# An antibody Fv against a Clostridium perfringens head-tail adaptor protein

A glutamate sits on a strand of the head-tail adaptor protein of Clostridium perfringens, between a tyrosine and a lysine. It offers a binder two kinds of polar partner, a charged carboxylate and the peptide groups of its backbone. The site around it was the target for an antibody Fv, varied one substitution at a time, each on the running best. The structures and the effects on binding were all computed rather than measured.

Target sequence: MRKINIGSLNKKIIIQRNNSINDNGIELDQWVNLYEKFANVKNSSYKKMEFLHEQGITSLQCNDFILRECDITYKDRIIFNNDIYDVKTEPVDLGNGFVLVTGVKLNG

Starting Fv: VH: QVQLQESGPGLVKPSETLSLTCTVSGFTDKYYDDHWVRQAPGKGLEWLGVIDSHGETEYNTPFTSRLTISVDTSKNQFSLKLSSVTAADTAVYYCARTHNIGFGHWGQGTLVTVSS VL: EIVLTQSPDFQSVTPKEKVTITCRASQSISTSLHWYQQKPDQSPKLLIKHVNQLASGIPSRFSGSGSGTDFTLTINSLEAEDAATYYCQQFDTPVPTFGQGTKLEIK

The two are predicted to dock like this:
């Protein structure tokens, strides 16, 4: 995206964080909603998907999410259109408080 | 515990500039969106625009030529300037701050009357 | 622009009655709808998030339902303090819009 403004963030996402709990010696995932944000969502480039594939990530469904800066980390996940995307990158600063994260869709 | 307070003149002459400031206390997140919403007497709510903590703005289309929203993060304040006002701009003006979608924290509102 | 149309504009109600307010969107907004309550001479107050999730401190007599284009706010046993104007608000887009409001008065 060459020009970014708030109005171009026309999709809704939920950012979730895992607050794992211990239950009888077994660690259980507990995903909680951290933020609800508008984002711009695009399929990741072929080159980026190829790089992720080389890192052992075999999903072909990767999205780039551009949003206003918040405390999102690579340990978080994104809910978009009822699908779950694992955040695989630290936020990339795009300037003026816009950041980009890449999420890999979980097959399920 | 989050509080927002609007301040500014309650009477503005036609063709002049309406200027308001919102002061925020008790809000601790460093990422936020600051909004202005107005309500003409006996009418519904009208969203004017937003500025975030980095200074990026979005304005409602009818106001893009007349509206300026600014933020001073060091004073925990944000401001509205609406130029070339007419009687149609008479309204109660509300400020709001949030870090999510939706308006959970509102100011008390301030009536601005545009009259000769 | 997404237009929200509320019905009725005004309703005179008796305490302990069930009250239903509707909001209709000009296009599908899925479940991207909030409800606000505004008492006379007060700022709006967030009442219900995401169609049916009560905001903090809101009594259980308030409920909401709907998806797509048709949404309903219900007050199951009206209290005198519920006399207010109620607004729906869409957040399907970054530019929010509000319904025109529904005013409830006590007989």
């Amino acid at each position: 995206m060459r020009k970014i403004n708030i109005g171009s963030l026309n999709k809704k996402i939920i950012i979730q964080r895992n607050n794992s709990i211990n239950d009888n010696g077994i660690e259980l995932d507990q995903w909680v909603n951290l933020y609800e944000k508008f984002a711009n969502v695009k399929n990741s480039s072929y080159k980026k998907m190829e790089f992720l594939h080389e890192q052992g990530i075999t999903s072909l469904q990767c999205n780039d999410f551009i949003l206003r800066e918040c405390d999102i980390t690579y340990k978080d996940r994104i809910i978009f259109n009822n699908d779950i995307y694992d955040v695989k990158t630290e936020p990339v600063d795009l300037g003026n408080g816009f950041v980009l994260v890449t999420g890999v869709k979980l097959n399920g | 515990q989050v509080q927002l307070q609007e301040s500014g003149p309650g009477l503005v002459k036609p063709s002049e500039t309406l200027s308001l400031t919102c002061t925020v206390s008790g809000f601790t997140d460093k990422y936020y969106d600051d909004h202005w919403v107005r309500q003409a007497p006996g009418k519904g709510l009208e969203w004017l625009g937003v500025i975030d903590s980095h200074g990026e703005t979005e304005y409602n289309t009818p106001f893009t030529s007349r509206l300026t929203i600014s933020v001073d993060t060091s004073k925990n304040q944000f401001s509205l300037k609406l130029s070339s006002v007419t009687a149609a701009d008479t309204a109660v003006y509300y400020c709001a701050r949030t870090h999510n979608i939706g308006f959970g924290h509102w100011g008390q509102g301030t009536l601005v009357t545009v009259s000769s | 622009e997404i237009v929200l149309t509320q019905s009725p504009d005004f309703q005179s109600v008796t305490p302990k009655e069930k009250v239903t307010i509707t909001c209709r969107a000009s296009q599908s907004i899925s479940t991207s709808l909030h409800w606000y309550q505004q008492k006379p001479d007060q700022s709006p107050k967030l009442l219900i998030k995401h169609v049916n999730q009560l905001a903090s401190g809101i009594p259980s007599r308030f409920s909401g339902s709907g998806s797509g284009t048709d949404f309903t706010l219900t007050i199951n046993s009206l209290e005198a303090e519920d006399a207010a104007t109620y607004y729906c608000q869409q957040f399907d887009t970054p530019v929010p819009t509000f319904g025109q409001g529904t005013k409830l008065e006590i007989k």

The prefixes H: and L: mark the binder's heavy and light chains, and target residues have no prefix. Numbering is sequential along each chain and follows no antibody scheme.

In the starting model, that glutamate, E36, formed hydrogen bonds with L:H50 and, through its backbone, with H:N100, while H:I101 lay against E36, K37 and F38. Salt bridges joined H:D52 to R68 and L:D92 to K12, and both H:Y31 and H:H54 hydrogen-bonded to E69.

## 1. H:T57F

The first substitution, H:T57F in CDR-H2, left predicted affinity about the same. Threonine had only grazed the helix residue I6, and the much larger phenylalanine did no more. The starting design remained the running best.

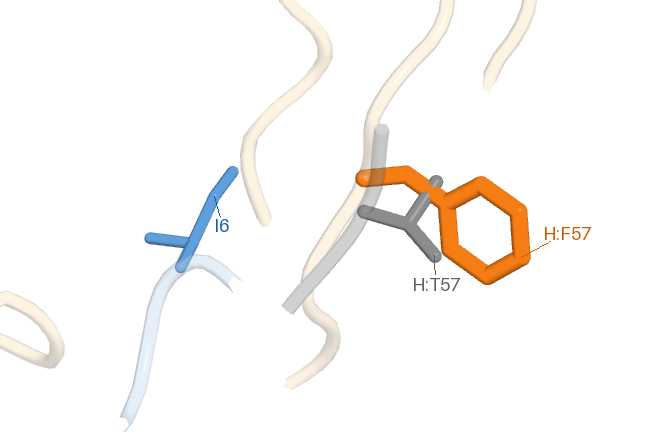
H:T57F beside target I6, with the old side chain gray, the new one orange and the target's residues blue. Throughout, dashed lines are the polar contacts of just the one model drawn; the description keeps to bonds found in a majority of the models.

## 2. H:H54I

H:H54I, in the same loop, was predicted to diminish binding. Histidine had hydrogen-bonded to E69 and rested against G97, both in target loops. Isoleucine has no polar group to make such a bond, which may explain the loss, but the variant could not be placed reliably on the target.

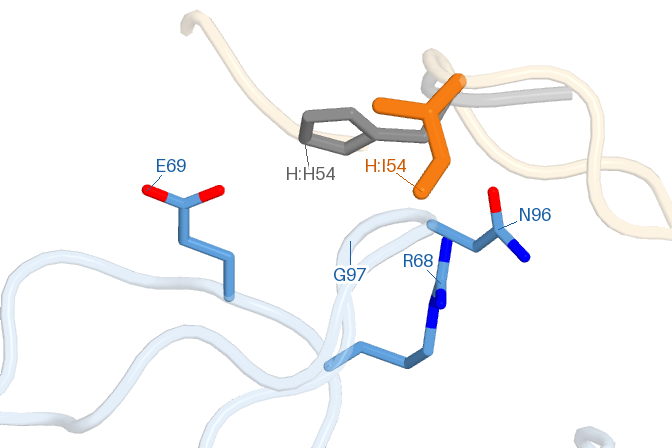
H:H54I laid onto the earlier design's pose, with target R68, E69, N96 and G97.

## 3. H:H54N

With H:H54N, predicted affinity was also lower. Again the model gave no dependable binding geometry, so the new contacts were unknown. Since asparagine can form hydrogen bonds, polarity alone seemed insufficient, and the shape or reach of the imidazole ring may have mattered. Histidine was retained.

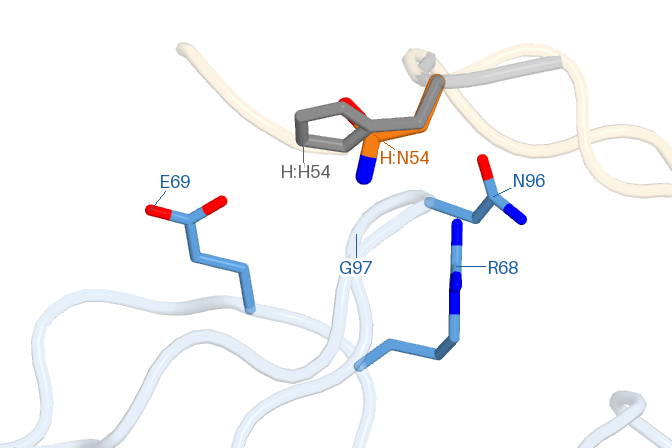
H:H54N superimposed on the earlier design's pose, near target R68, E69, N96 and G97.

## 4. H:N100G

H:N100G in CDR-H3 gave a far higher predicted affinity and became the running best. Asparagine's hydrogen bond to the E36 backbone disappeared, and glycine only brushed L34, Y35 and E36, but the surrounding contacts shifted. The backbone of H:G102 gained a hydrogen bond to E36, H:I101 exchanged F38 for Y35, and H:Y31 reached D71, while H:E56 lost its packing against I6 and F98. Glycine's small size and conformational freedom probably let the loop settle more favorably along the target strand.

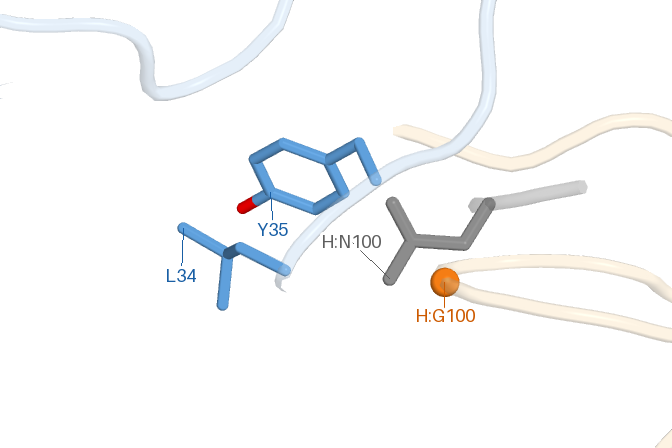
H:N100G near target L34 and Y35, with the old binder laid onto the new pose.

## 5. H:T98Q

H:T98Q, also in CDR-H3, was predicted to boost binding and was carried forward. Threonine had made no consistent contact with the target, whereas the longer glutamine just reached E36. Elsewhere, L:S32 lost its hydrogen bond to K12. An amide is a reasonable neighbor for a carboxylate, but so faint a contact did not account for the gain.

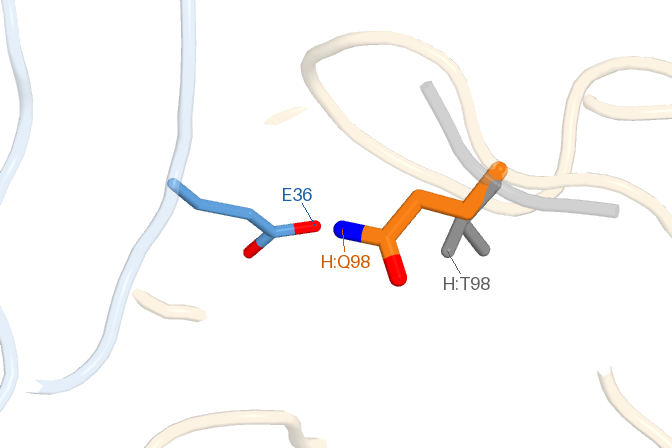
H:T98Q with target E36.

## 6. H:G100F

Predicted affinity was lower after H:G100F, so glycine stayed. The ring packed against L34 and Y35, which glycine had hardly touched, and hydrogen bonds appeared from the H:E56 backbone to R68, from H:Q98 to E36 and from L:S32 to K12. These added contacts did not explain the result. As both asparagine and phenylalanine fared worse than glycine, a side chain here may strain the loop.

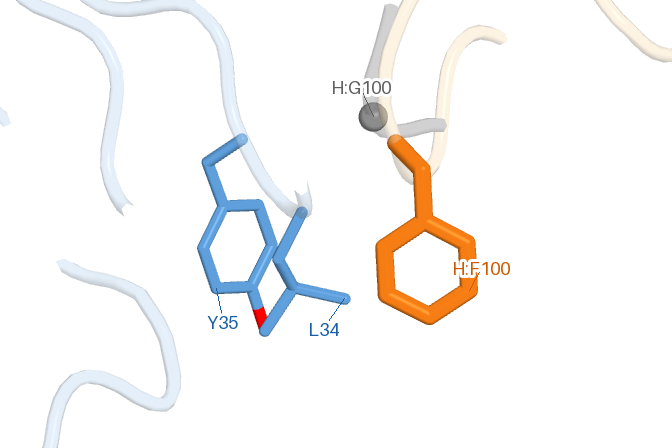
H:G100F alongside target L34 and Y35.

## 7. H:D52G

H:D52G in CDR-H2 made little difference to predicted binding and was not adopted. The aspartate's salt bridge with R68 gave way to a marginal contact, but H:D33 formed its own bridge to the same arginine. One carboxylate apparently stood in for another, so this step did not show that R68 could go unpaired.

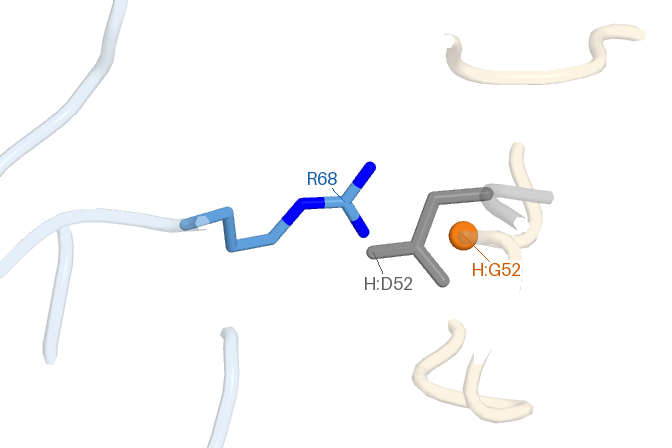
H:D52G with target R68.

## 8. H:H50L's light-chain position, L:H50L

In CDR-L2, L:H50L led to higher predicted affinity and a new running best. In the preceding model histidine packed against I14; leucine covered both I14 and N33. A backbone-to-backbone hydrogen bond also formed between H:G100 and E36, and L:S32 regained its bond to K12. The branched aliphatic side chain seemed to suit this patch of strand surface, perhaps also helping CDR-H3 to align.

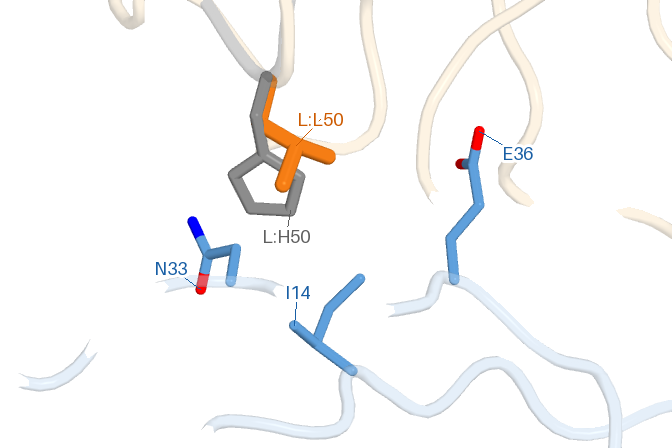
L:H50L among target I14, N33 and E36.

## 9. L:F91Y

Predicted affinity held roughly steady with L:F91Y in CDR-L3. Both rings lay against E36 and F38, and both residues bonded to K12 through their backbone. The added hydroxyl found no new target partner, and phenylalanine was kept.

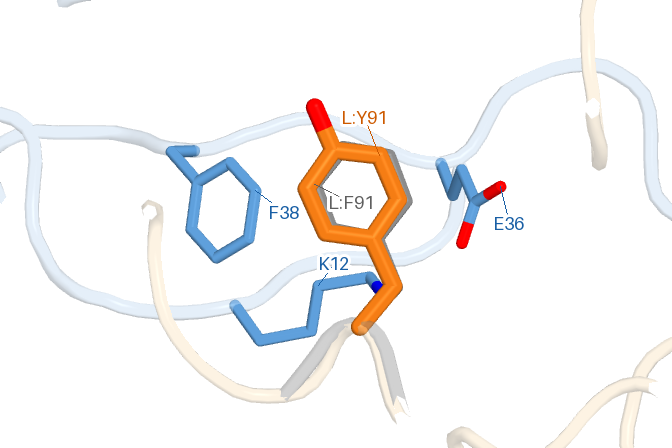
L:F91Y with target K12, E36 and F38.

## 10. L:Q53N

L:Q53N in CDR-L2 had no appreciable effect on predicted binding, leaving the running best unchanged. Glutamine had hydrogen-bonded to N33, which asparagine, one methylene shorter, scarcely reached. That bond probably contributed little, as often happens when water can satisfy the same groups.

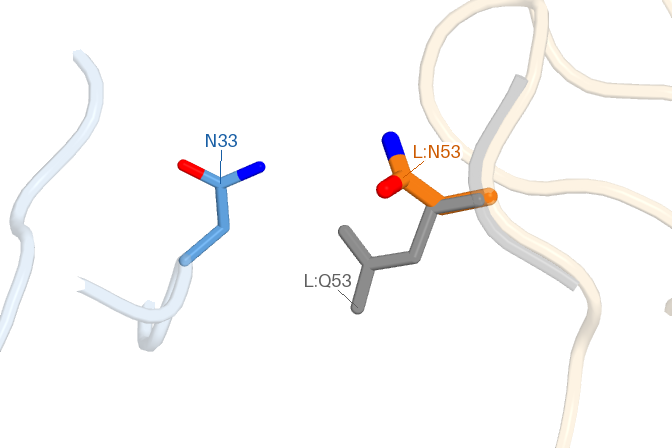
L:Q53N next to target N33.

## 11. H:E58Y

The CDR-H2 variant H:E58Y was predicted to bind about as well as the running best and was set aside. Tyrosine packed against I6, where glutamate had made only glancing contact. As in step 1, an aromatic ring near this helix brought no evident benefit.

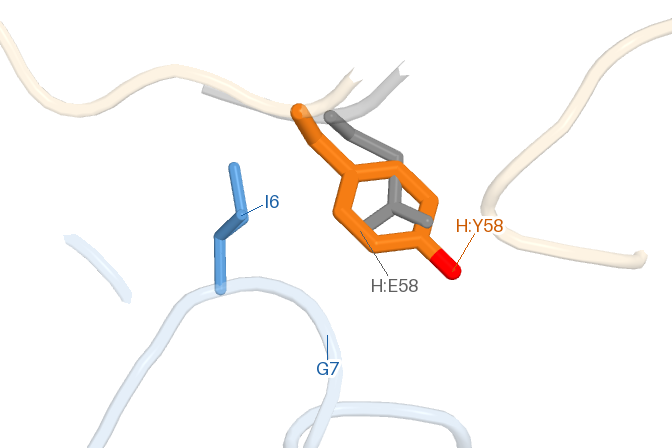
H:E58Y near target I6 and G7.

## 12. H:I101T

H:I101T in CDR-H3 was predicted to diminish binding and was dropped. Isoleucine had stretched along N33, L34, Y35 and E36, whereas threonine kept only the last two. A new hydrogen bond from L:S30 to N82 did not make up the difference. The smaller, more polar side chain likely covered too little of the strand.

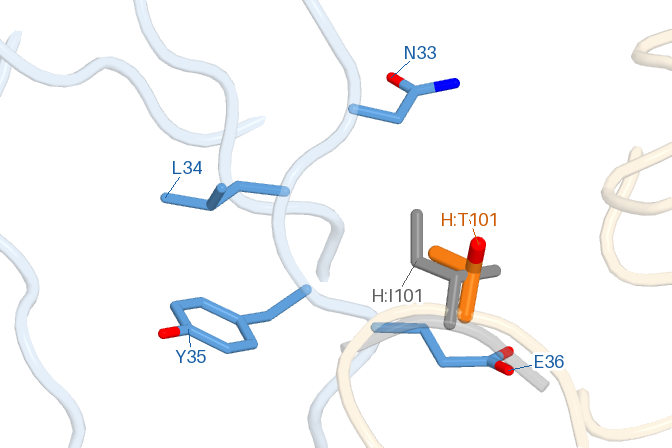
H:I101T along target N33, L34, Y35 and E36.

## 13. L:T93L

After L:T93L in CDR-L3, predicted affinity was essentially unchanged, and threonine stayed. Neither side chain did more than skim F38. Nearby, L:S32 gained packing against K12 and a hydrogen bond to E36, while L:L50 lost its packing with I14, changes that may have offset each other.

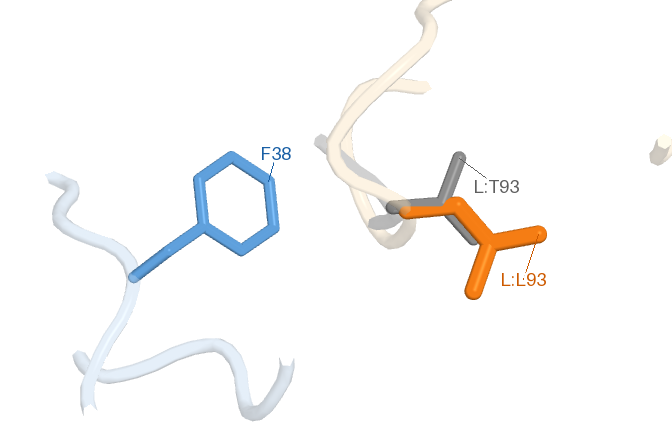
L:T93L beside target F38.

## 14. H:I101L

H:I101L was about neutral for predicted binding and did not displace the running best. Leucine covered the same stretch as isoleucine, N33 through E36, although the backbone bond between H:G100 and E36 was lost. Taken with step 12, this suggested that nonpolar bulk mattered more here than the position of the branch.

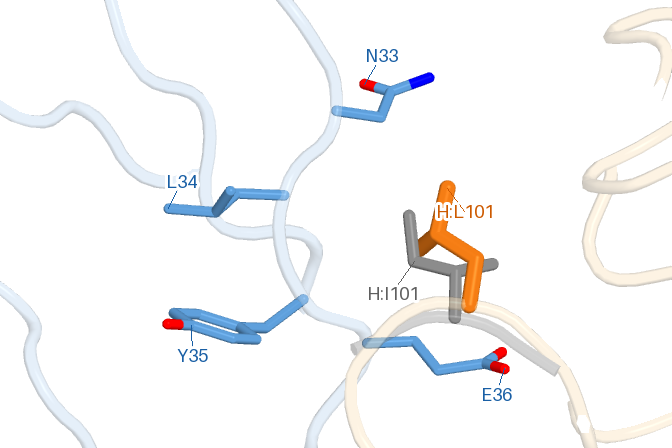
H:I101L with target N33, L34, Y35 and E36.

## 15. L:P94I

L:P94I in CDR-L3 left predicted affinity much as it was. Proline had rested against N10 and F38; isoleucine kept F38 and traded N10 for I6. The two nonpolar arrangements appeared comparable, and proline remained.

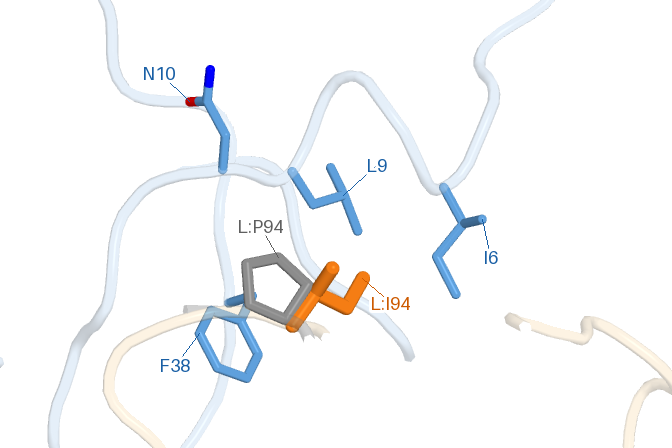
L:P94I among target I6, L9, N10 and F38.

## 16. L:L50W

Lower predicted affinity followed L:L50W, which was not kept. Tryptophan retained leucine's contact with I14 but leaned on K12 in place of N33. The hydrogen bonds from H:G100 to E36 and from L:S32 to K12, both of which had appeared with leucine, were lost. The indole was probably too bulky to leave the neighboring loops in place.

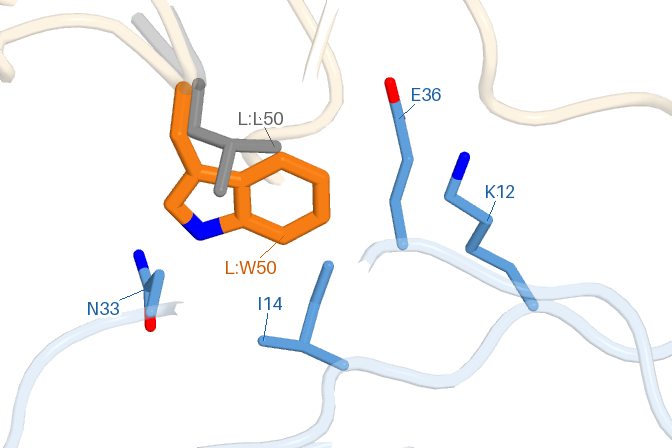
L:L50W with target K12, I14, N33 and E36.

## 17. L:F91N

L:F91N produced no clear change in predicted affinity, so the running best stood. Asparagine preserved the backbone bond to K12 and the packing against E36 and F38, and both it and H:Q98 gained hydrogen bonds to E36. These polar contacts may have balanced the loss of the ring, or the position may simply have been tolerant.

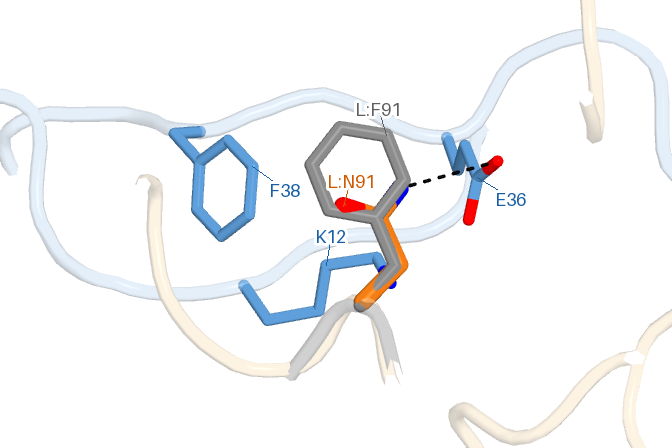
L:F91N near target K12, E36 and F38.

## 18. L:L50A

L:L50A was predicted to diminish binding, and leucine was retained. Alanine no longer packed against I14 and only grazed N33, and the backbone bond between H:G100 and E36 disappeared. Alanine was presumably too short to fill the space. Of the four residues compared here, only leucine packed against both I14 and N33.

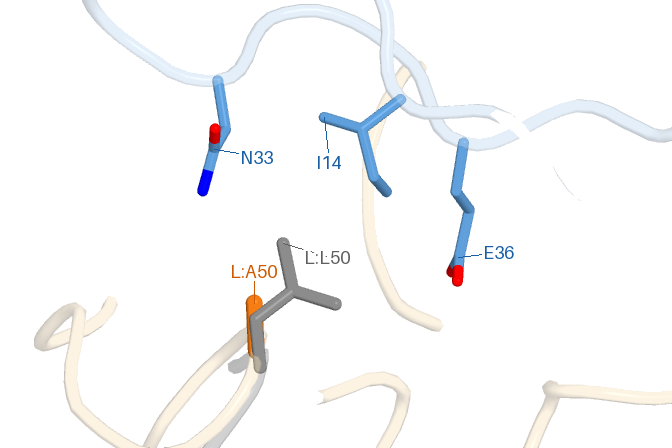
L:L50A beside target I14, N33 and E36.

## What the target wants from a binder

The best design overall combined H:T98Q, H:N100G and L:H50L. Its predicted affinity was far higher than that of the start, and its interface was modelled with confidence.

Final Fv: VH: QVQLQESGPGLVKPSETLSLTCTVSGFTDKYYDDHWVRQAPGKGLEWLGVIDSHGETEYNTPFTSRLTISVDTSKNQFSLKLSSVTAADTAVYYCARQHGIGFGHWGQGTLVTVSS VL: EIVLTQSPDFQSVTPKEKVTITCRASQSISTSLHWYQQKPDQSPKLLIKLVNQLASGIPSRFSGSGSGTDFTLTINSLEAEDAATYYCQQFDTPVPTFGQGTKLEIK

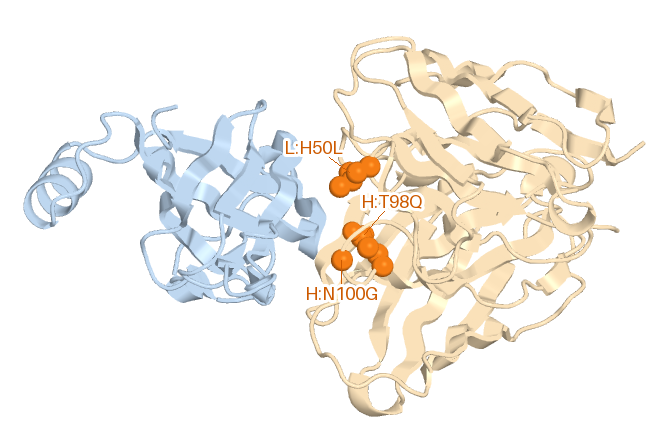
The whole final complex, with the target pale blue, the binder pale orange and the side chains that differ from the start as orange spheres.

The predictions favored an interface built along the strand from N33 to E36. In the final model, E36 hydrogen-bonded to L:H34 and to the backbones of H:G100 and H:G102. This arrangement fared best with glycine at H:100, isoleucine or leucine at H:101, and leucine at L:50 spanning I14 and N33. Glutamine was preferred to threonine at H:98, for reasons the contacts left unclear.

On the flanks, L:S32 and the L:F91 backbone held K12, while H:Y31 engaged E69 through D71. Histidine was favored at H:54, where it finally lay against N96 and G97. The single substitutions tried at H:52, H:57, H:58, L:53, L:91, L:93 and L:94 were tolerated without benefit, even when they added contacts. The predictions argued against asparagine or a bulky ring at H:100, a small polar residue at H:101, isoleucine or asparagine at H:54, and histidine or a side chain much larger or smaller than leucine at L:50.